# Fitting a helical minibinder to UnaG

The binder covers a patch of UnaG, an eel fluorescent protein, made of an exposed strand, neighboring loops with aromatic and charged side chains, and a short stretch of helix.

Target sequence: MVEKFVGTWKIADSHNFGEYLKAIGAPKELSDGGDATTPTLYISQKDGDKMTVKIENGPPTFLDTQVKFKLGEEFDEFPSDRRKGVKSVVNLVGEKLVYVQKWDGKETTYVREIKDGKLVVTLTMGDVVAVRSYRRATE

Starting binder: MEEELRALRRLIEEDYPHIVKYLESFGEDPEENAEKLSNLANIFAKHVNIERKAKGLPLRSREEFEEVKRVAFEILSKIFREVKAR

In silico complex, binder last:
């Protein structure tokens, strides 16, 4: 189920992330750094349906974020880019972890899936699509 | 450091209604709430650095960043206690 997503993941490839950040309205300093960021993802679960996703970009200028949620349950989010009024939900749809954020009549989606042992994240905002691939780090 | 703390307070004031609404959504688990407050403090401390970069100012050291984050946590914790006392 969600166990395949659990672990420590390091960025291996990134495409179009800067344009995605511009599309959601992130500060220019974040979007200008785009595909050059080197995040590490820490994903954990409890009881099969409660997850924590922590993103760590290193000090001092990169955003670190943590999101905790229960699958299928909408939650209020204060995202790292300070978008206001964000309502979020994460669902397991087939083998994909689908994360939807909604705010101000807008919507963005992160689709997380395992392909050939890599965590592949597809981020969509309107016509803008970014893809980030992560390899599992040693534990 | 006075300039960074003034920027921090301004950013929190700018977002104040949204911060209150977010804090109101917190449950009853004190460990979970502390983690969420720490994460929120980190967001505001990082945005102080983002504004410095936007102005062409030099980046601050890790120690300076941690001090801004500590102050942010204290401010947000006070707001949280006030929100929950209502």
């Amino acid at each position: 189920m969600v166990e395949k997503f659990v672990g420590t993941w390091k960025i291996a490839d990134s495409h179009n992330f800067g344009e995605y950040l511009k599309a959601i309205g992130a500060p220019k300093e974040l979007s200008d750094g785009g595909d050059a960021t080197t995040p590490t993802l820490y994903i954990s679960q409890k009881d099969g349906d409660k997850m924590t996703v922590k993103i760590e970009n290193g000090p001092p200028t990169f955003l670190d974020t943590q999101v905790k949620f229960k699958l299928g349950e909408e939650f209020d989010e204060f995202p790292s880019d300070r978008r206001k009024g964000v309502k979020s939900v994460v669902n397991l749809v087939g083998e994909k972890l689908v994360y939807v954020q909604k705010w101000d009549g807008k919507e963005t989606t992160y689709v997380r899936e395992i392909k050939d042992g890599k965590l592949v994240v597809t981020l969509t905002m309107g016509d803008v699509v970014a893809v980030r691939s992560y390899r599992r780090a040693t534990e | 450091m006075e300039e960074e703390l003034r920027a921090l307070r301004r950013l929190i004031e700018e977002d104040y209604p949204h911060i209150v609404k977010y804090l109101e959504s917190f449950g009853e688990d004190p460990e979970e709430n502390a983690e969420k407050l720490s994460n929120l403090a980190n967001i505001f401390a990082k945005h102080v650095n983002i504004e410095r970069k936007a102005k062409g100012l030099p980046l601050r050291s890790r120690e300076e960043f941690e001090e801004v984050k500590r102050v942010a946590f204290e401010i947000l914790s006070k707001i949280f206690r006030e929100v929950k006392a209502r």

All structures and binding effects here come from computation, not measurement. Substitutions are always in the binder, and each variant is compared with the working design, the best so far.

## Helix 2 along the strand

What follows from Lys36Gln and Lys46Phe, where Lys36 has no stable partner and Lys46 touches target Phe62 and Leu63? Predicted affinity rises, and this becomes the working design. Phe46 rests against target Thr61 and Leu63, while binder Arg62 and Phe65 reach target Phe62. The ring plausibly suits this largely nonpolar patch, though neither substitution is tested alone.

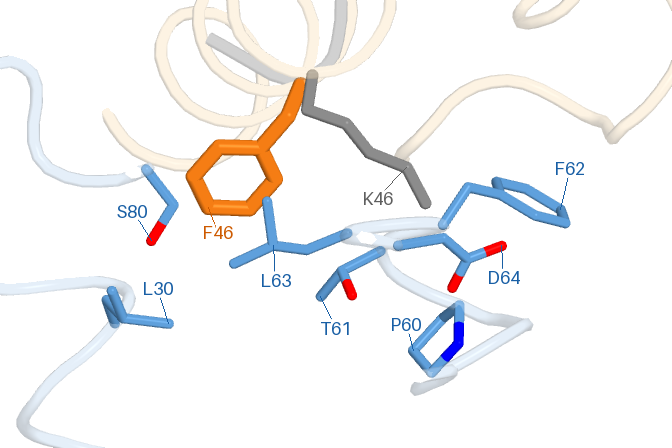
Lys46Phe near target Thr61, Phe62 and Leu63, with the old side chain gray, the new orange and target residues blue. These views use one predicted model apiece and draw its polar contacts as dashes; the discussion ignores those that don't recur across predictions.

Binder Ile43 touches target Phe78 and Ser80, Phe46 touches Thr61 and Leu63, and Ala54 touches Glu29; how do Ile43Ser, Phe46Met and Ala54Tyr fare? The variant underperforms in silico and is dropped. Met46 and Tyr54 add contacts, but Ser43 loses target Phe78, so reduced hydrophobic packing may be responsible.

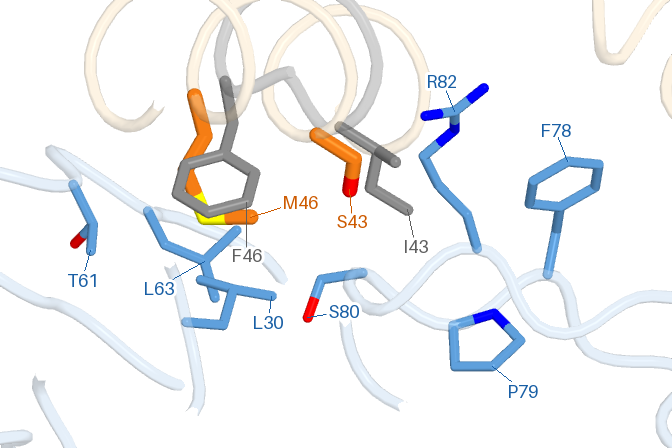
Phe46Met and Ile43Ser with target Leu63, Phe78 and Ser80.

What about Ile43Leu with Asn39Thr, replacing an asparagine hydrogen-bonded to the backbone of target Gln66? Predicted affinity holds about level, and neither is kept. Thr39 loses that bond, while Leu43 retains target Phe78 and Ser80 and adds Arg82, suggesting that another branched hydrophobe fits.

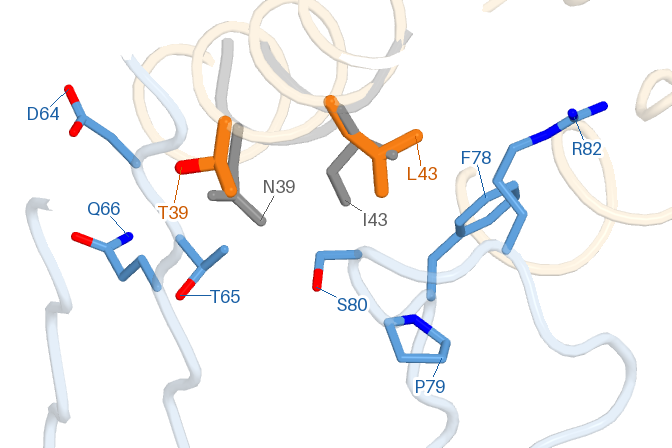
Ile43Leu and Asn39Thr with target Gln66, Phe78 and Arg82.

## Around the charged loop

Binder His18 bonds to the backbone of target Arg83 and Gly85, Asn39 bonds to Gln66, and Ile50 touches Glu29; what do His18Tyr, Asn39Val and Ile50Val do? The predicted effect is neutral, so the working design stands. Those bonds disappear, Tyr18 leans on target Lys84, and Val50 keeps Glu29. New polar contacts with target Gln66 and Lys68 may compensate.

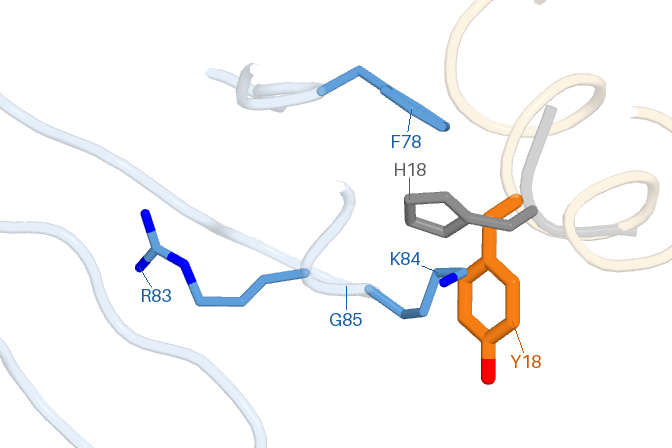
His18Tyr beside target Phe78, Arg83, Lys84 and Gly85.

How do Asn39Gln, His47Glu and Arg62Ile fare, given that the old residues meet target Gln66, the Ser80 backbone and Phe62, respectively? The variant performs comparably in silico and is set aside. Glu47 forms salt bridges with target Arg82 and Lys84, perhaps offsetting the loss of binder Glu14's salt bridge and Asn42's hydrogen bonds.

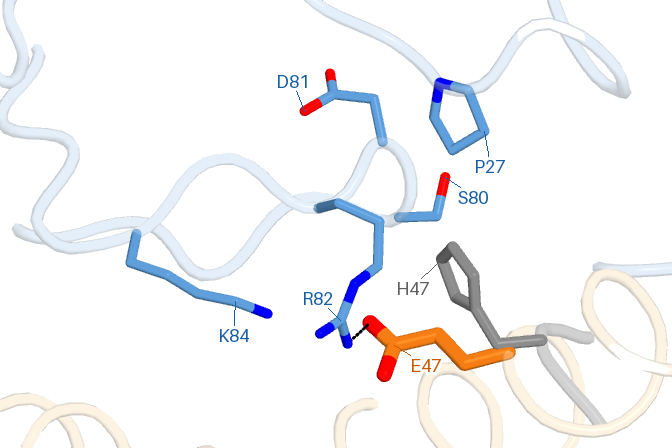
His47Glu with target Ser80, Arg82 and Lys84.

On helix 1, Leu11 grazes target Arg82, while Tyr22 and Ser25 both touch Asp76; what comes of Leu11Asp, Tyr22His and Ser25Tyr? Predicted affinity falls slightly, and none is retained. Asp11 pairs with target Arg82, His22 hydrogen-bonds to Asp76, and Tyr25 to Lys87. These polar links may not repay the cost of displacing water.

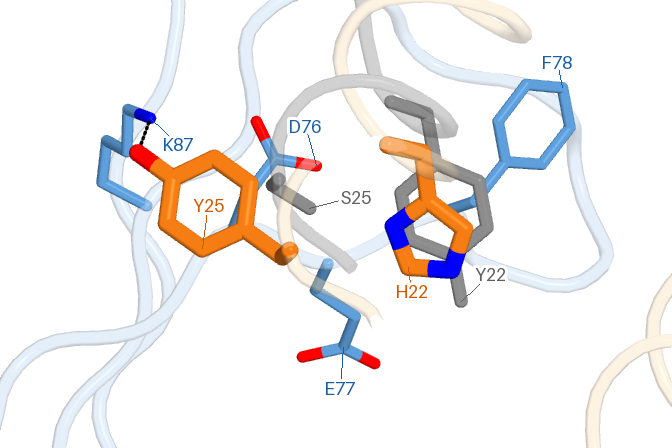
Tyr22His and Ser25Tyr with target Asp76, Phe78 and Lys87.

What if His18Tyr, at the target's charged loop, comes with Leu5Arg and Lys78Arg, at positions without lasting contacts? Predicted affinity hardly moves, leaving the working design unchanged. Neither arginine engages the target, and Tyr18 touches Lys84 and Gly85 without histidine's hydrogen bonds, which again appear dispensable.

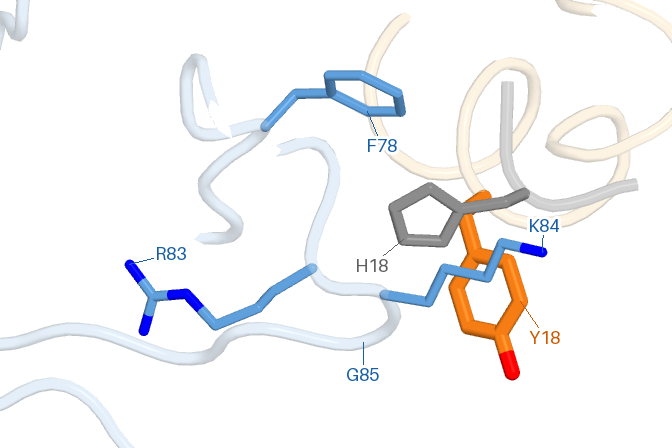
His18Tyr near target Lys84 and Gly85.

## The strand and its flanking loops

Binder Asn39 meets target Thr65 and Gln66, Arg62 meets Phe62, and Lys78 has no partner; how do Asn39Ser, Arg62Glu and Lys78Arg perform? The predicted effect is slightly positive, and all three are carried forward. Ser39 preserves the bond to the Gln66 backbone, Glu62 still touches Phe62, and binder Ile43 gains target Thr65. Serine's small size may help the helix settle, but its contribution is not isolated.

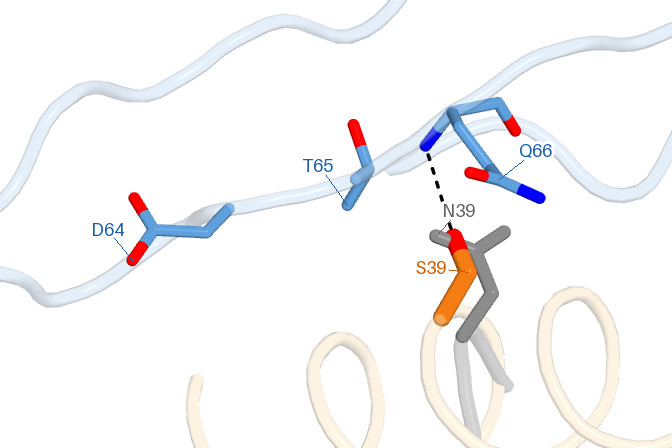
Asn39Ser beside target Asp64, Thr65 and Gln66.

What happens with Phe46Arg, Lys53His and Leu59Phe, when Phe46 touches target Leu30, Thr61 and Leu63, Lys53 touches Glu29, and the binder loop's Leu59 touches Pro60? The result is roughly a tie in silico, and nothing is adopted. Arg46 keeps Thr61 and Leu63, His53 loses contact, and Phe59 adds Thr61. Arginine's long, flat-ended side chain may partly mimic the ring.

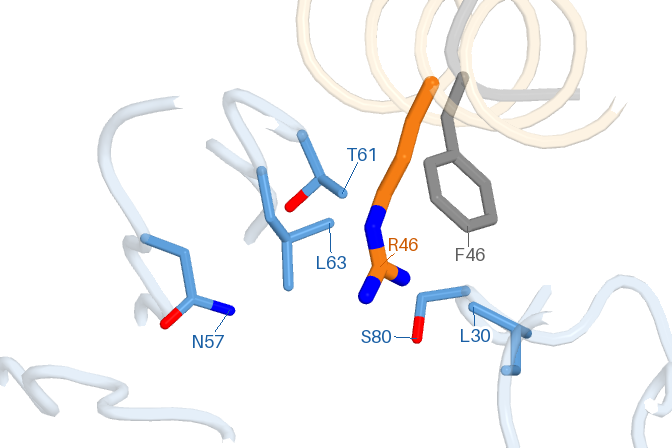
Phe46Arg with target Leu30, Thr61 and Leu63.

Binder Gln36 touches target Lys68, His47 contacts Ser80 through Arg82, and Glu62 touches Phe62; what do Gln36Asp, His47Asp and Glu62Val bring? The predicted effect is negative, and the variant is discarded. Asp36 pairs with Lys68 and Asp47 with Arg82, but the Ser80 bond goes, and binder Glu14 and Asp15 both lose their Arg82 salt bridges. Asp47 may compete for that arginine more disruptively than Glu47, which spares Asp15's bridge.

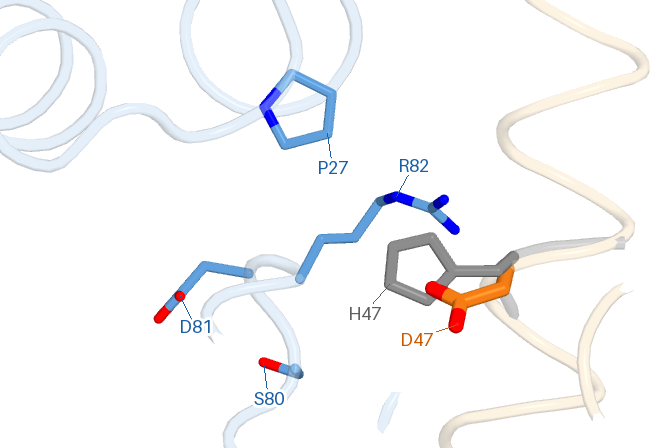
His47Asp with target Ser80, Asp81 and Arg82.

## Beside the target helix

How do Ala34Gly, Ile50Val and Glu62Arg fare, where Ala34 lacks a stable contact, Ile50 meets target Glu29, and Glu62 meets Phe62? Predicted affinity is essentially unchanged, and the working design stays. Val50 and Arg62 keep those partners, suggesting tolerance for a smaller side chain at 50 and either charge at 62.

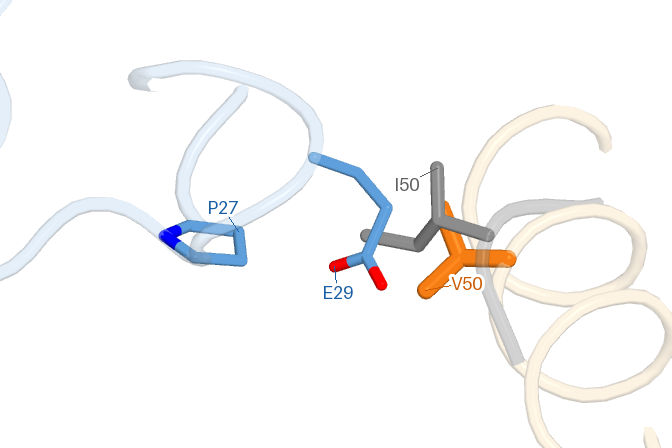
Ile50Val near target Pro27 and Glu29.

What if Ile50Val, facing target Glu29, accompanies Ile12Leu, at a noncontacting position, and Leu59Tyr, facing Pro60? This variant outperforms the working design in silico and replaces it. Tyr59 spans target Pro60 and Thr61, while the other two gain no contacts. The broader ring is a plausible cause, although Phe59 makes the same contacts in a variant with no net gain.

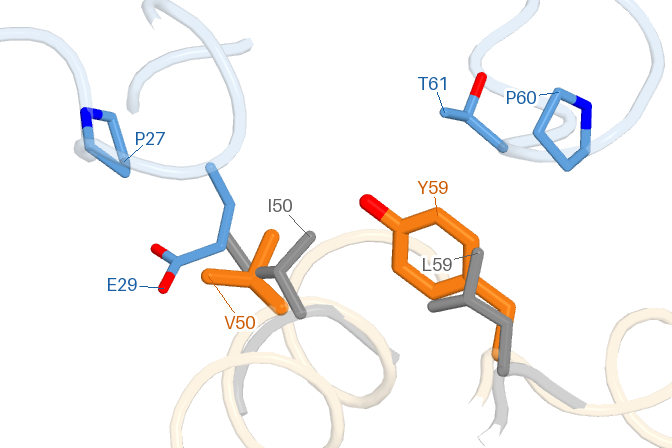
Leu59Tyr and Ile50Val with target Glu29, Pro60 and Thr61.

## Polar contacts on helices 1 and 2

Binder Asp15 forms salt bridges with target Arg82 and Lys84, His18 touches Lys84, and Ser25 touches Asp76; what follows from Asp15Leu, His18Glu and Ser25Tyr? Predicted affinity falls sharply, and all are rejected. Glu18 and Tyr25 hydrogen-bond to target Gly85 and Asp76, but Leu15 retains only a contact with Phe78. Losing both salt bridges is the likeliest cost.

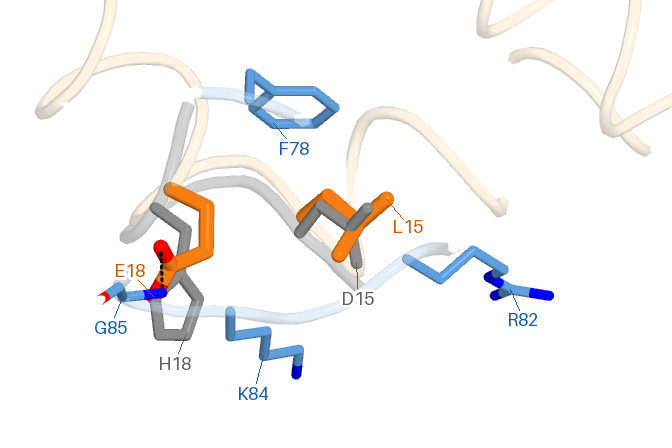
His18Glu and Asp15Leu with target Phe78, Arg82 and Lys84.

How do Ser25Glu and Asn42Lys perform, when Ser25 touches target Asp76 and Asn42 bonds to the backbone of Phe62 and Asp64? The predicted effect is strongly negative, and neither is kept. Lys42 trades the Asp64 backbone bond for a salt bridge, binder Glu35 loses its bridge to target Lys68, and Glu25 brings its charge near Asp76. Repulsion between those acids probably contributes.

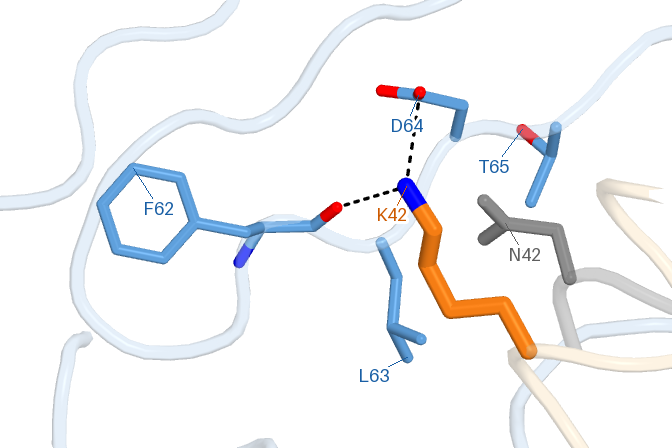
Asn42Lys beside target Phe62, Leu63 and Asp64.

## The whole interface

The best design carries Ile12Leu, Lys36Gln, Asn39Ser, Lys46Phe, Ile50Val, Leu59Tyr, Arg62Glu and Lys78Arg, and far outperforms the starting binder in silico.

Final binder: MEEELRALRRLLEEDYPHIVKYLESFGEDPEENAEQLSSLANIFAFHVNVERKAKGLPYRSEEEFEEVKRVAFEILSRIFREVKAR

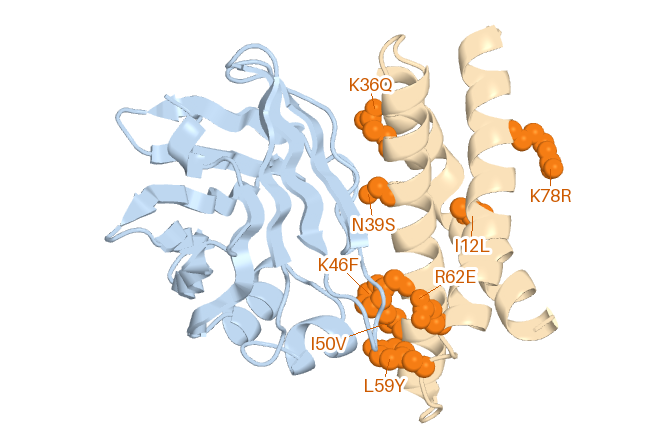
The final complex, with the target pale blue, the binder pale orange and substituted side chains as orange spheres.

The predictions favor an acid at binder position 15, facing target Arg82 and Lys84, beside hydrophobic residues at 19, 22, 40 and 44 that surround target Phe78. They also favor a branched hydrophobe at 43, and Ser39, Asn42 and His47 bonding to the target backbone, although some variants lose those bonds without penalty. Rings at binder positions 46 and 59 appear to suit the target's Pro60 to Leu63 loop, while positions 18, 50 and 62 tolerate alternatives.

Because substitutions come in groups, the warnings are inferences: the predictions disfavor breaking Asp15's salt bridges, placing aspartate at 47, shrinking 43 to serine, putting lysine at 42, or giving position 25 a bulky or acidic side chain next to target Asp76.